Designing a minibinder for a Microbacterium tail assembly chaperone

How do you cover a greasy patch that has charges all around it? That is the problem posed by this site on a tail assembly chaperone from Microbacterium. Leucine, tryptophan and tyrosine offer surfaces to bury, while the nearby lysine, glutamate and arginine need either water or a polar partner.

Here is the target, possibly one domain of the full protein: MAKIKLADGSTIPIVKPNLWDGAAVEKETGWNRKEYAERMKSGSMQTAFAIFASLRRAGHDVTFDSCANLDGIDNLLAEPGDHREAGAEGEETPDPQ

And here is our starting binder, 81 residues long: SNAEVRRELYEFAEEEKAAGRSPRQIALIKELIPLFLRIVEKAGADGRPPMQFFIAQIEMAKSDSALRDLYRDHERLEAAV

The predicted pose of the binder on its target:
Amino acid sequence: MAKIKLADGSTIPIVKPNLWDGAAVEKETGWNRKEYAERMKSGSMQTAFAIFASLRRAGHDVTFDSCANLDGIDNLLAEPGDHREAGAEGEETPDPQ
Amino acid sequence: SNAEVRRELYEFAEEEKAAGRSPRQIALIKELIPLFLRIVEKAGADGRPPMQFFIAQIEMAKSDSALRDLYRDHERLEAAV
Repeated sequence: MAKIKLADGSTIPIVKPNLWDGAAVEKETGWNRKEYAERMKSGSMQTAFAIFASLRRAGHDVTFDSCANLDGIDNLLAEPGDHREAGAEGEETPDPQ
Repeated sequence: SNAEVRRELYEFAEEEKAAGRSPRQIALIKELIPLFLRIVEKAGADGRPPMQFFIAQIEMAKSDSALRDLYRDHERLEAAV
């Protein structure tokens, strides 16, 4: 499972957000249904949400916005095993013309 | 209020059907809705239910197995409430 490396050197496992993490994001952002759906199409927003949920459950006092800016976060340790960028290749078809 | 949320969620399920979700996936979504409502009720819903995040979870669950996994996640959450 992927992990968050904090600036103090500690690591925290990334967890899947639950309903109460979603409630906290909505309370902070004020997003209505359309704004929420549009923002969650973004992989960077989904990542920020996962970081927010993970830090909250570990007892850190963070905001969603601070997590989107990676405040206090040294690195994301890509556990494995995501090929987020995999399959992104040139847009052209190899046509041997 | 709970009745209004339920109505909106079942309207969302009809939108997903119109968008081409399979009948099996629609059935899974319709099982998720009452489970979500029970979780919210048991938690002592003092504020607005997180309906937007719940909808986003369903929208991201594109397969039968993803929806079943989502259902099990919510079952665990209900048991923890």

Every structure and outcome we discuss comes from computational prediction, and none from an experiment. At the start, the binder's Phe36, Ile39, Pro50, Phe53, Phe54, His74 and Leu77 gather around target Leu19, with Ile39, Ala43 and Leu77 against target Trp20. Binder Glu15, Arg48 and Asp73 form salt bridges with target Arg33, Glu26 and Lys16, respectively. Each variant makes swaps in the best binder so far, which we call the template, and is judged against it.

1. We begin with Ala43→Trp, in helix 2, which is predicted to be tolerated, with little change either way. Alanine rests against target Trp20, and the much larger indole keeps that contact while reaching target Ala23. The backbone of binder residues 52 and 53 gains hydrogen bonds to target Glu26, but binder Phe53 leaves target Tyr36. Gains and losses may cancel, and we keep alanine.

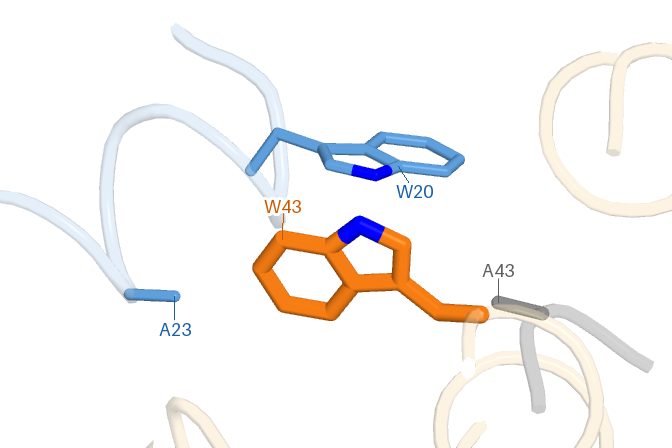
Ala43→Trp beside target Trp20 and Ala23, with the old side chain gray, the new one orange and target residues blue. The close-ups each come from a single predicted structure, whose polar contacts are dashed; the text goes by what most predictions agree on, which may be fewer bonds.

2. Arg48→Asp and Pro50→Phe, together in helix 3, give far lower predicted affinity. In the template, arginine pairs with target Glu26 and proline lies against target Leu19 and Ala23. The variant cannot be placed reliably, so we have no new contacts to read. Charge repulsion and crowding are both plausible, but we cannot separate them here. Neither swap is kept.

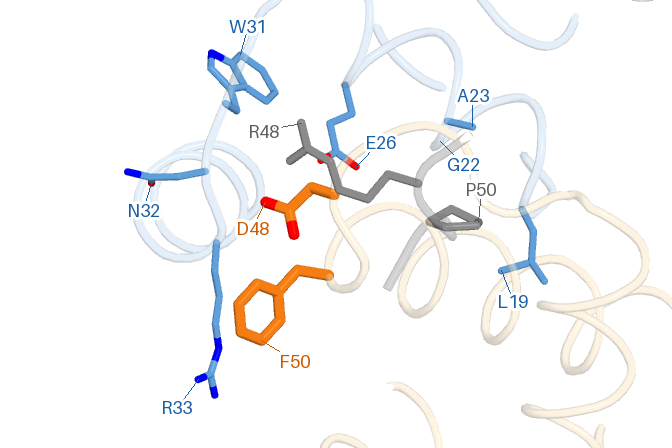
Arg48→Asp and Pro50→Phe laid onto the earlier design's pose, near target residues including Leu19, Ala23 and Glu26.

3. With Arg48→Thr, predicted affinity is about unchanged. The salt bridge to target Glu26 disappears, threonine finds no lasting partner, and binder Phe53 slips off target Pro17. The bridge apparently contributes little, as often happens when water competes for both charges. The template stays.

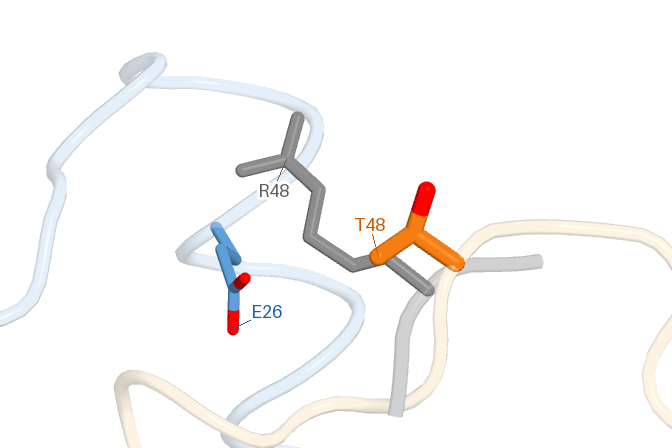
Arg48→Thr, shown with target Glu26.

4. Arg48→Glu reverses the charge, and this too is predicted to be tolerated, without gain. Glutamate gives up the bridge to target Glu26 and makes no consistent contact in its place. So a negative charge at position 48 seems insufficient by itself to explain variant 2. We continue with arginine.

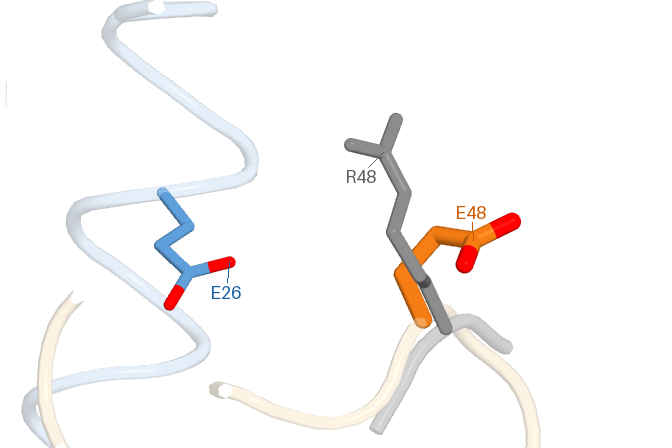
Arg48→Glu, shown with target Glu26.

5. Further along helix 3, the pair Ile55→Asp and Ala56→Phe is predicted to be severely damaging. Isoleucine only grazes target Arg33, while alanine sits against target Tyr36. After the swaps, no dependable binding arrangement emerges. A phenyl ring may not fit where a methyl group does, or aspartate may weaken the helix. Both swaps are dropped.

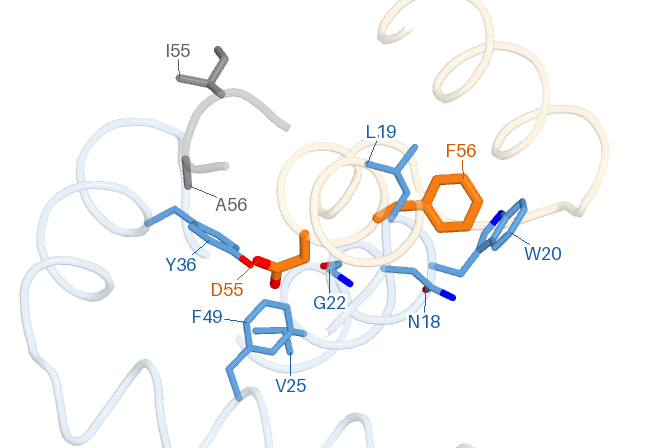
Ile55→Asp and Ala56→Phe laid onto the earlier design's pose, with target residues including Leu19, Tyr36 and Phe49.

6. Next come Phe12→Ser in helix 1 and Asp69→Glu in helix 4, and predicted affinity is higher. Serine loses phenylalanine's faint contact with target Arg33. Aspartate has no regular partner, whereas glutamate, one methylene longer, forms a salt bridge with target Lys16. Binder Asp73 also settles against that lysine, although binder Phe53 loses target Pro17 and Asn18. The extra reach is an attractive explanation, but neither swap is tested alone. Both enter the template.

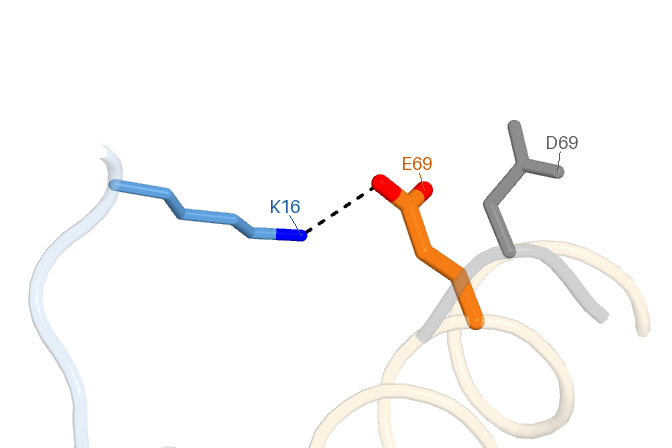
Asp69→Glu, shown with target Lys16.

7. Gln52→His, in helix 3, lowers predicted affinity. Glutamine lies against target Glu26 and Asn32 and hydrogen-bonds to the backbone of target Arg33. Histidine keeps all of this, adds packing with target Arg33 and Tyr36, and bonds to the backbone of target Trp31. The contacts look richer, so they do not explain the result. Glutamine stays in the template.

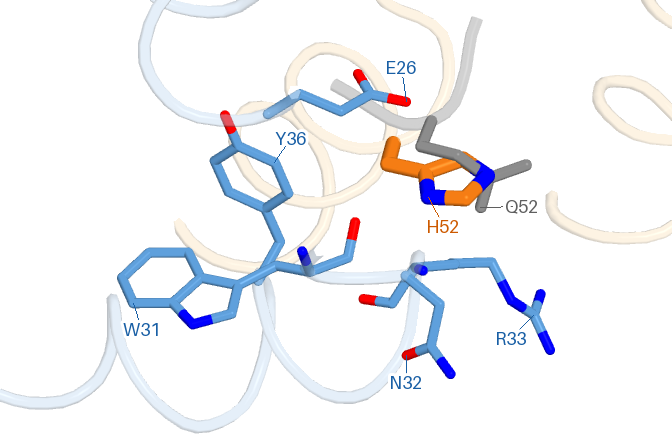
Gln52→His among target Glu26, Trp31, Asn32, Arg33 and Tyr36.

8. At the same position, Gln52→Asp is predicted to be damaging. Aspartate touches target Asn32, Arg33 and Tyr36, but loses the backbone hydrogen bond and brings its negative charge close to target Glu26. Repulsion is a likely cost. Elsewhere, binder Ile39 and Asp73 lose their packing with target Trp20 and Lys16, respectively. We set this variant aside.

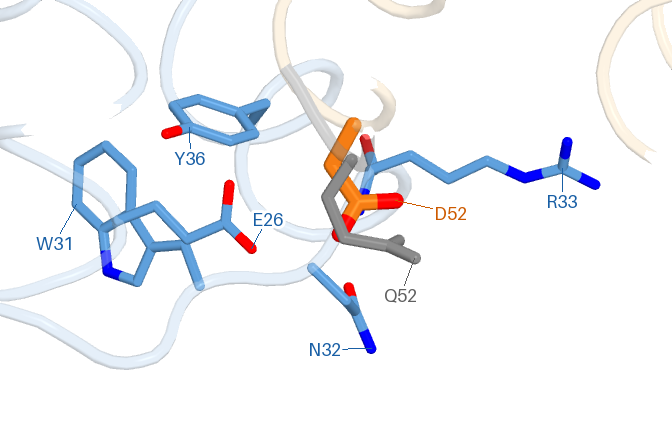
Gln52→Asp among target Glu26, Trp31, Asn32, Arg33 and Tyr36.

9. Combining Phe36→Val in helix 2 with His74→Val in helix 4 gives lower predicted affinity. Both original rings touch target Leu19, and neither valine keeps hold of the target. Binder Gln52 gains a hydrogen bond from its backbone to target Glu26, while binder Asp73 loses packing with target Lys16. The shorter side chains probably leave the leucine less enclosed, though we cannot say which matters more. The rings remain.

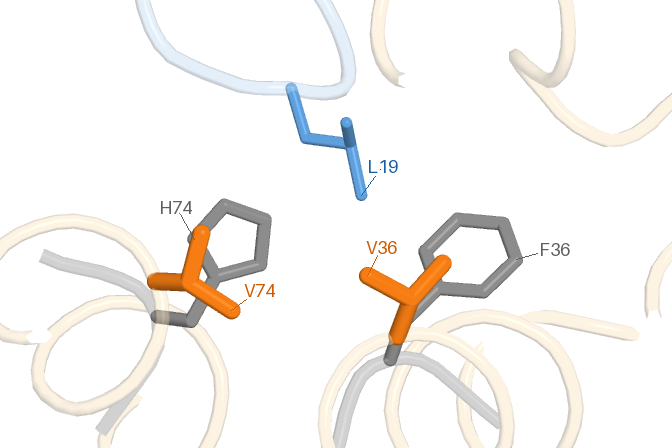
Phe36→Val and His74→Val, shown with target Leu19.

10. Pro50→Phe, now on its own, is predicted to be advantageous. Like proline in this template, phenylalanine contacts target Leu19, Trp20 and Ala23, but its broad ring presumably covers them more fully. Binder Gln52 gains a hydrogen bond to target Glu26 and leaves target Asn32, while binder Phe53 and Val81 pick up target Asn18 and Trp20, respectively. Phe50 joins the template. Looking back, variant 2 may have suffered from Asp48 or from the combination, although its template also differs.

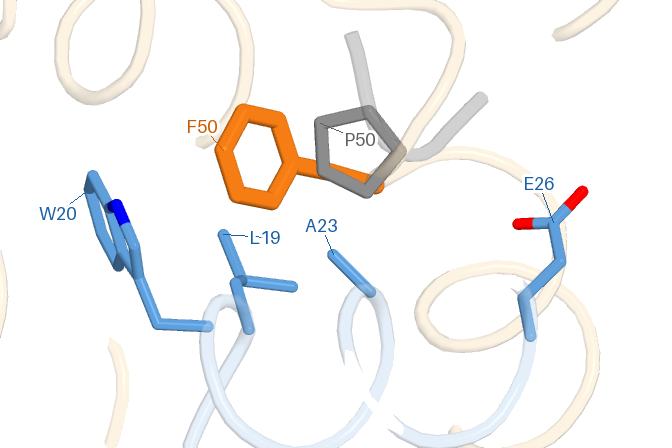
Pro50→Phe beside target Leu19, Trp20, Ala23 and Glu26.

11. For Phe54→Asn, in helix 3, predicted affinity is much lower. The phenylalanine only brushes target Leu19 here, yet with asparagine the complex has no well-defined arrangement. So slight a contact hardly accounts for the loss. Perhaps the ring also supports the binder's own core, which a small polar amide would do poorly. We retain phenylalanine.

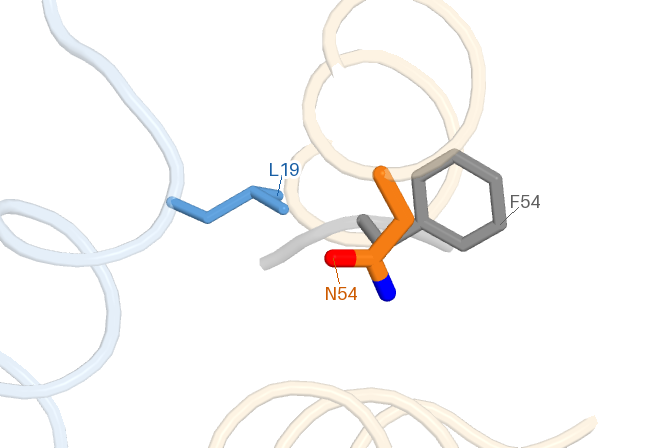
Phe54→Asn, shown with target Leu19.

12. Back in helix 2, Phe36→Asp is predicted to be very damaging. The ring normally leans on target Leu19, and with aspartate the binder's placement becomes uncertain. Putting a charge in a nonpolar cluster probably costs both packing and hydration. This agrees with variant 9 in suggesting that position 36 suits a large hydrophobic group. The template is unchanged.

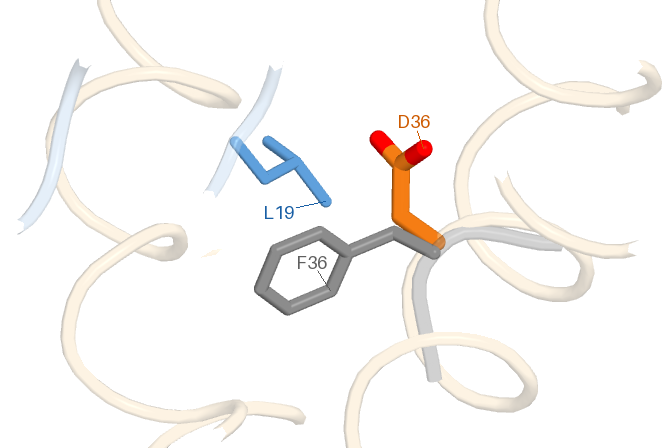
Phe36→Asp laid onto the earlier design's pose, with target Leu19.

13. Gln52→His comes up again, and this time predicted affinity is far higher. Histidine preserves glutamine's hydrogen bond to target Glu26 and its packing with target Glu26 and Arg33. It gives up the bond to the Arg33 backbone and adds contact with target Asn32 and Tyr36. Notice that the only sequence difference from variant 7 is Phe50. That neighbor may position the imidazole to bond with the glutamate rather than the target's backbone. We carry His52 forward.

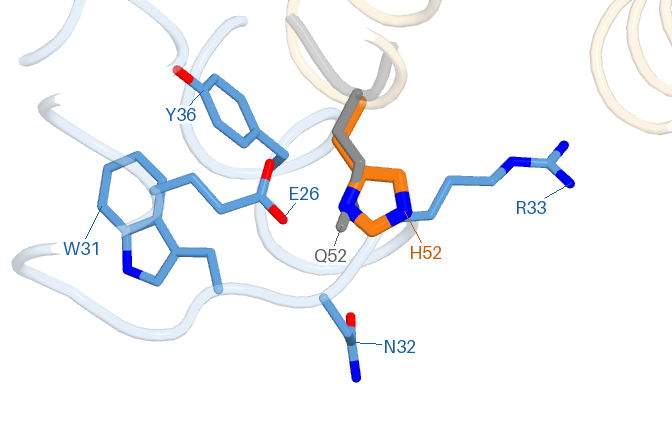
Gln52→His among target Glu26, Trp31, Asn32, Arg33 and Tyr36.

14. Phe54→Trp sharply lowers predicted affinity. Phenylalanine now sits against target Leu19, while the tryptophan variant finds no convincing fit. Being aromatic is evidently not enough, and the larger indole may overfill a tight space. The swap is discarded.

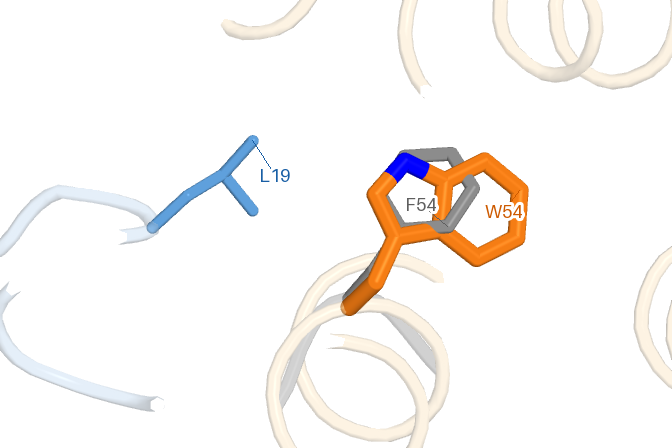
Phe54→Trp, shown with target Leu19.

15. Two helix 3 swaps, Phe53→Tyr and Glu59→Ile, are together predicted to be damaging. Phenylalanine spans target Pro17, Asn18, Leu19, Gly22, Tyr36, Met40 and Phe49, and tyrosine loses Pro17 and Met40. Glutamate skims target Arg33 and Ala37, isoleucine only Ala37. The hydroxyl may be awkward in this largely nonpolar pocket, or the lost charge near the arginine may matter. We keep neither swap.

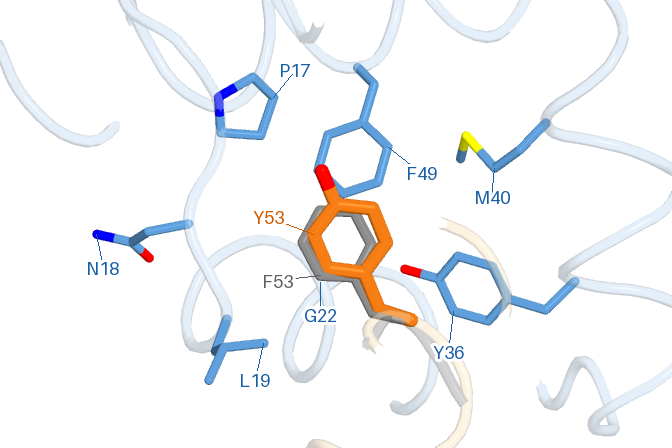
Phe53→Tyr among target Pro17, Asn18, Leu19, Gly22, Tyr36, Met40 and Phe49.

16. When Phe53→Tyr comes with Glu59→Asp, predicted affinity is again lower. Tyrosine keeps target Pro17 this time but still loses target Met40. Aspartate preserves the charge, yet lightly touches only target Ala37. Suspicion falls on the shared tyrosine, but both variants also lose position 59's glancing contact with target Arg33, so the cause remains open. The template stands.

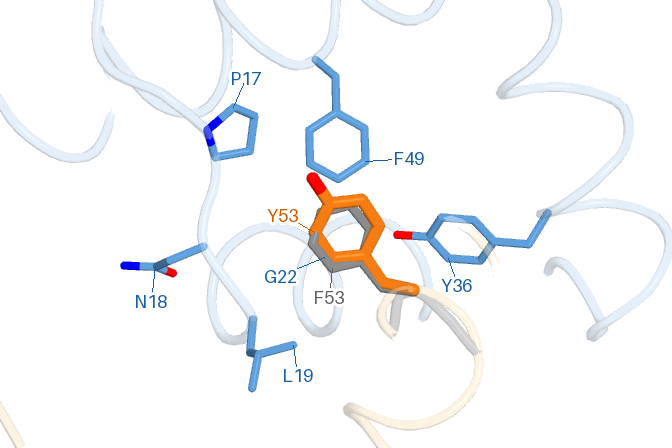
Phe53→Tyr, with the old binder laid onto the new pose, among target Pro17, Asn18, Leu19, Gly22, Tyr36 and Phe49.

17. Ile39→Asn in helix 2, with Gln57→Met in helix 3, is predicted to be highly damaging. Isoleucine rests on target Trp20, and glutamine just reaches target Pro17 and Leu19. The variant yields no trustworthy complex. An amide would be a poor substitute for hydrocarbon against the indole, but methionine may contribute to the loss too. Neither is adopted.

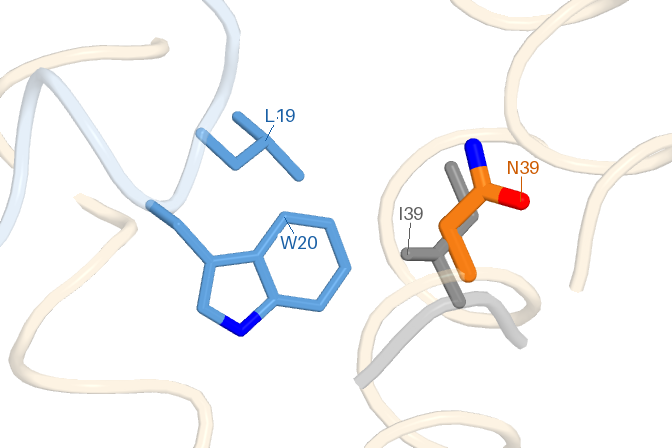
Ile39→Asn beside target Leu19 and Trp20.

18. With Phe54→Met, predicted affinity is lower. Both side chains contact target Leu19, so the contacts alone do not tell us why. Methionine is less damaging than asparagine or tryptophan, which suggests that a flexible nonpolar chain can partly fill a space shaped for a phenyl ring. Phenylalanine stays.

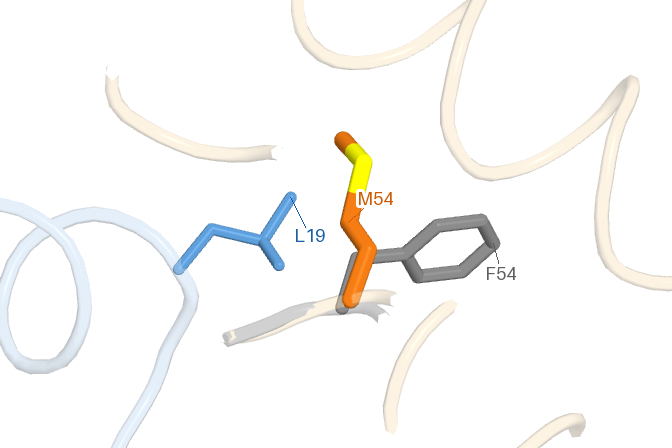
Phe54→Met, shown with target Leu19.

Our best design overall is therefore variant 13, carrying Phe12→Ser, Pro50→Phe, Gln52→His and Asp69→Glu. Its predicted affinity is far higher than that of the starting binder, and its interface is modelled with confidence.

Here is its sequence: SNAEVRRELYESAEEEKAAGRSPRQIALIKELIPLFLRIVEKAGADGRPFMHFFIAQIEMAKSDSALRELYRDHERLEAAV

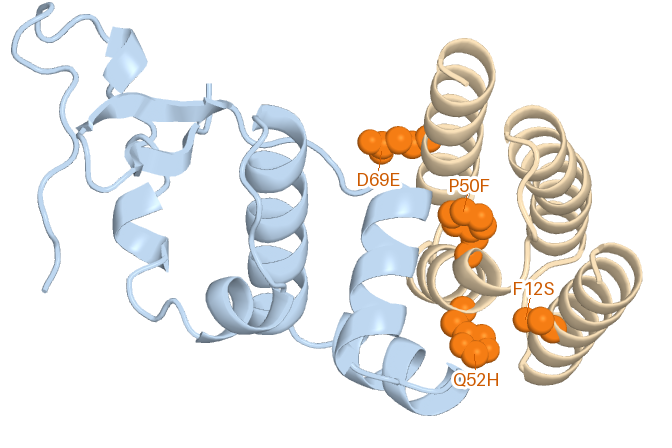
The whole final complex, with the target pale blue, the binder pale orange and the side chains that differ from the start as orange spheres.

So what does this target want from a binder? The predictions favor a close, mostly hydrophobic enclosure of its Leu19 and Trp20. Binder phenylalanines at 36, 50, 53 and 54 surround the leucine along with His74 and Leu77, while Ile39, Ala43, Phe50, Leu77 and Val81 meet the tryptophan. Binder Phe53 also extends to target Tyr36, Met40 and Phe49, with binder Ala56 and Met60 helping to cover that methionine.

At the polar edge, they favor histidine at binder position 52, hydrogen-bonded to target Glu26, provided Phe50 is present. The favored design also sets acidic Glu69 and Asp73 against target Lys16, and Glu15 against target Arg33, whereas the salt bridge from binder position 48 appears dispensable.

They argue against aspartate at binder positions 36 or 52, and against a polar, bulkier or more flexible replacement for Phe54. Less certainly, because these swaps come in pairs, they discourage tyrosine at 53, asparagine at 39, valines at 36 and 74, and Asp55 with Phe56. Throughout, the preferred side chain has to suit its neighbors in the binder as well as the target surface it faces.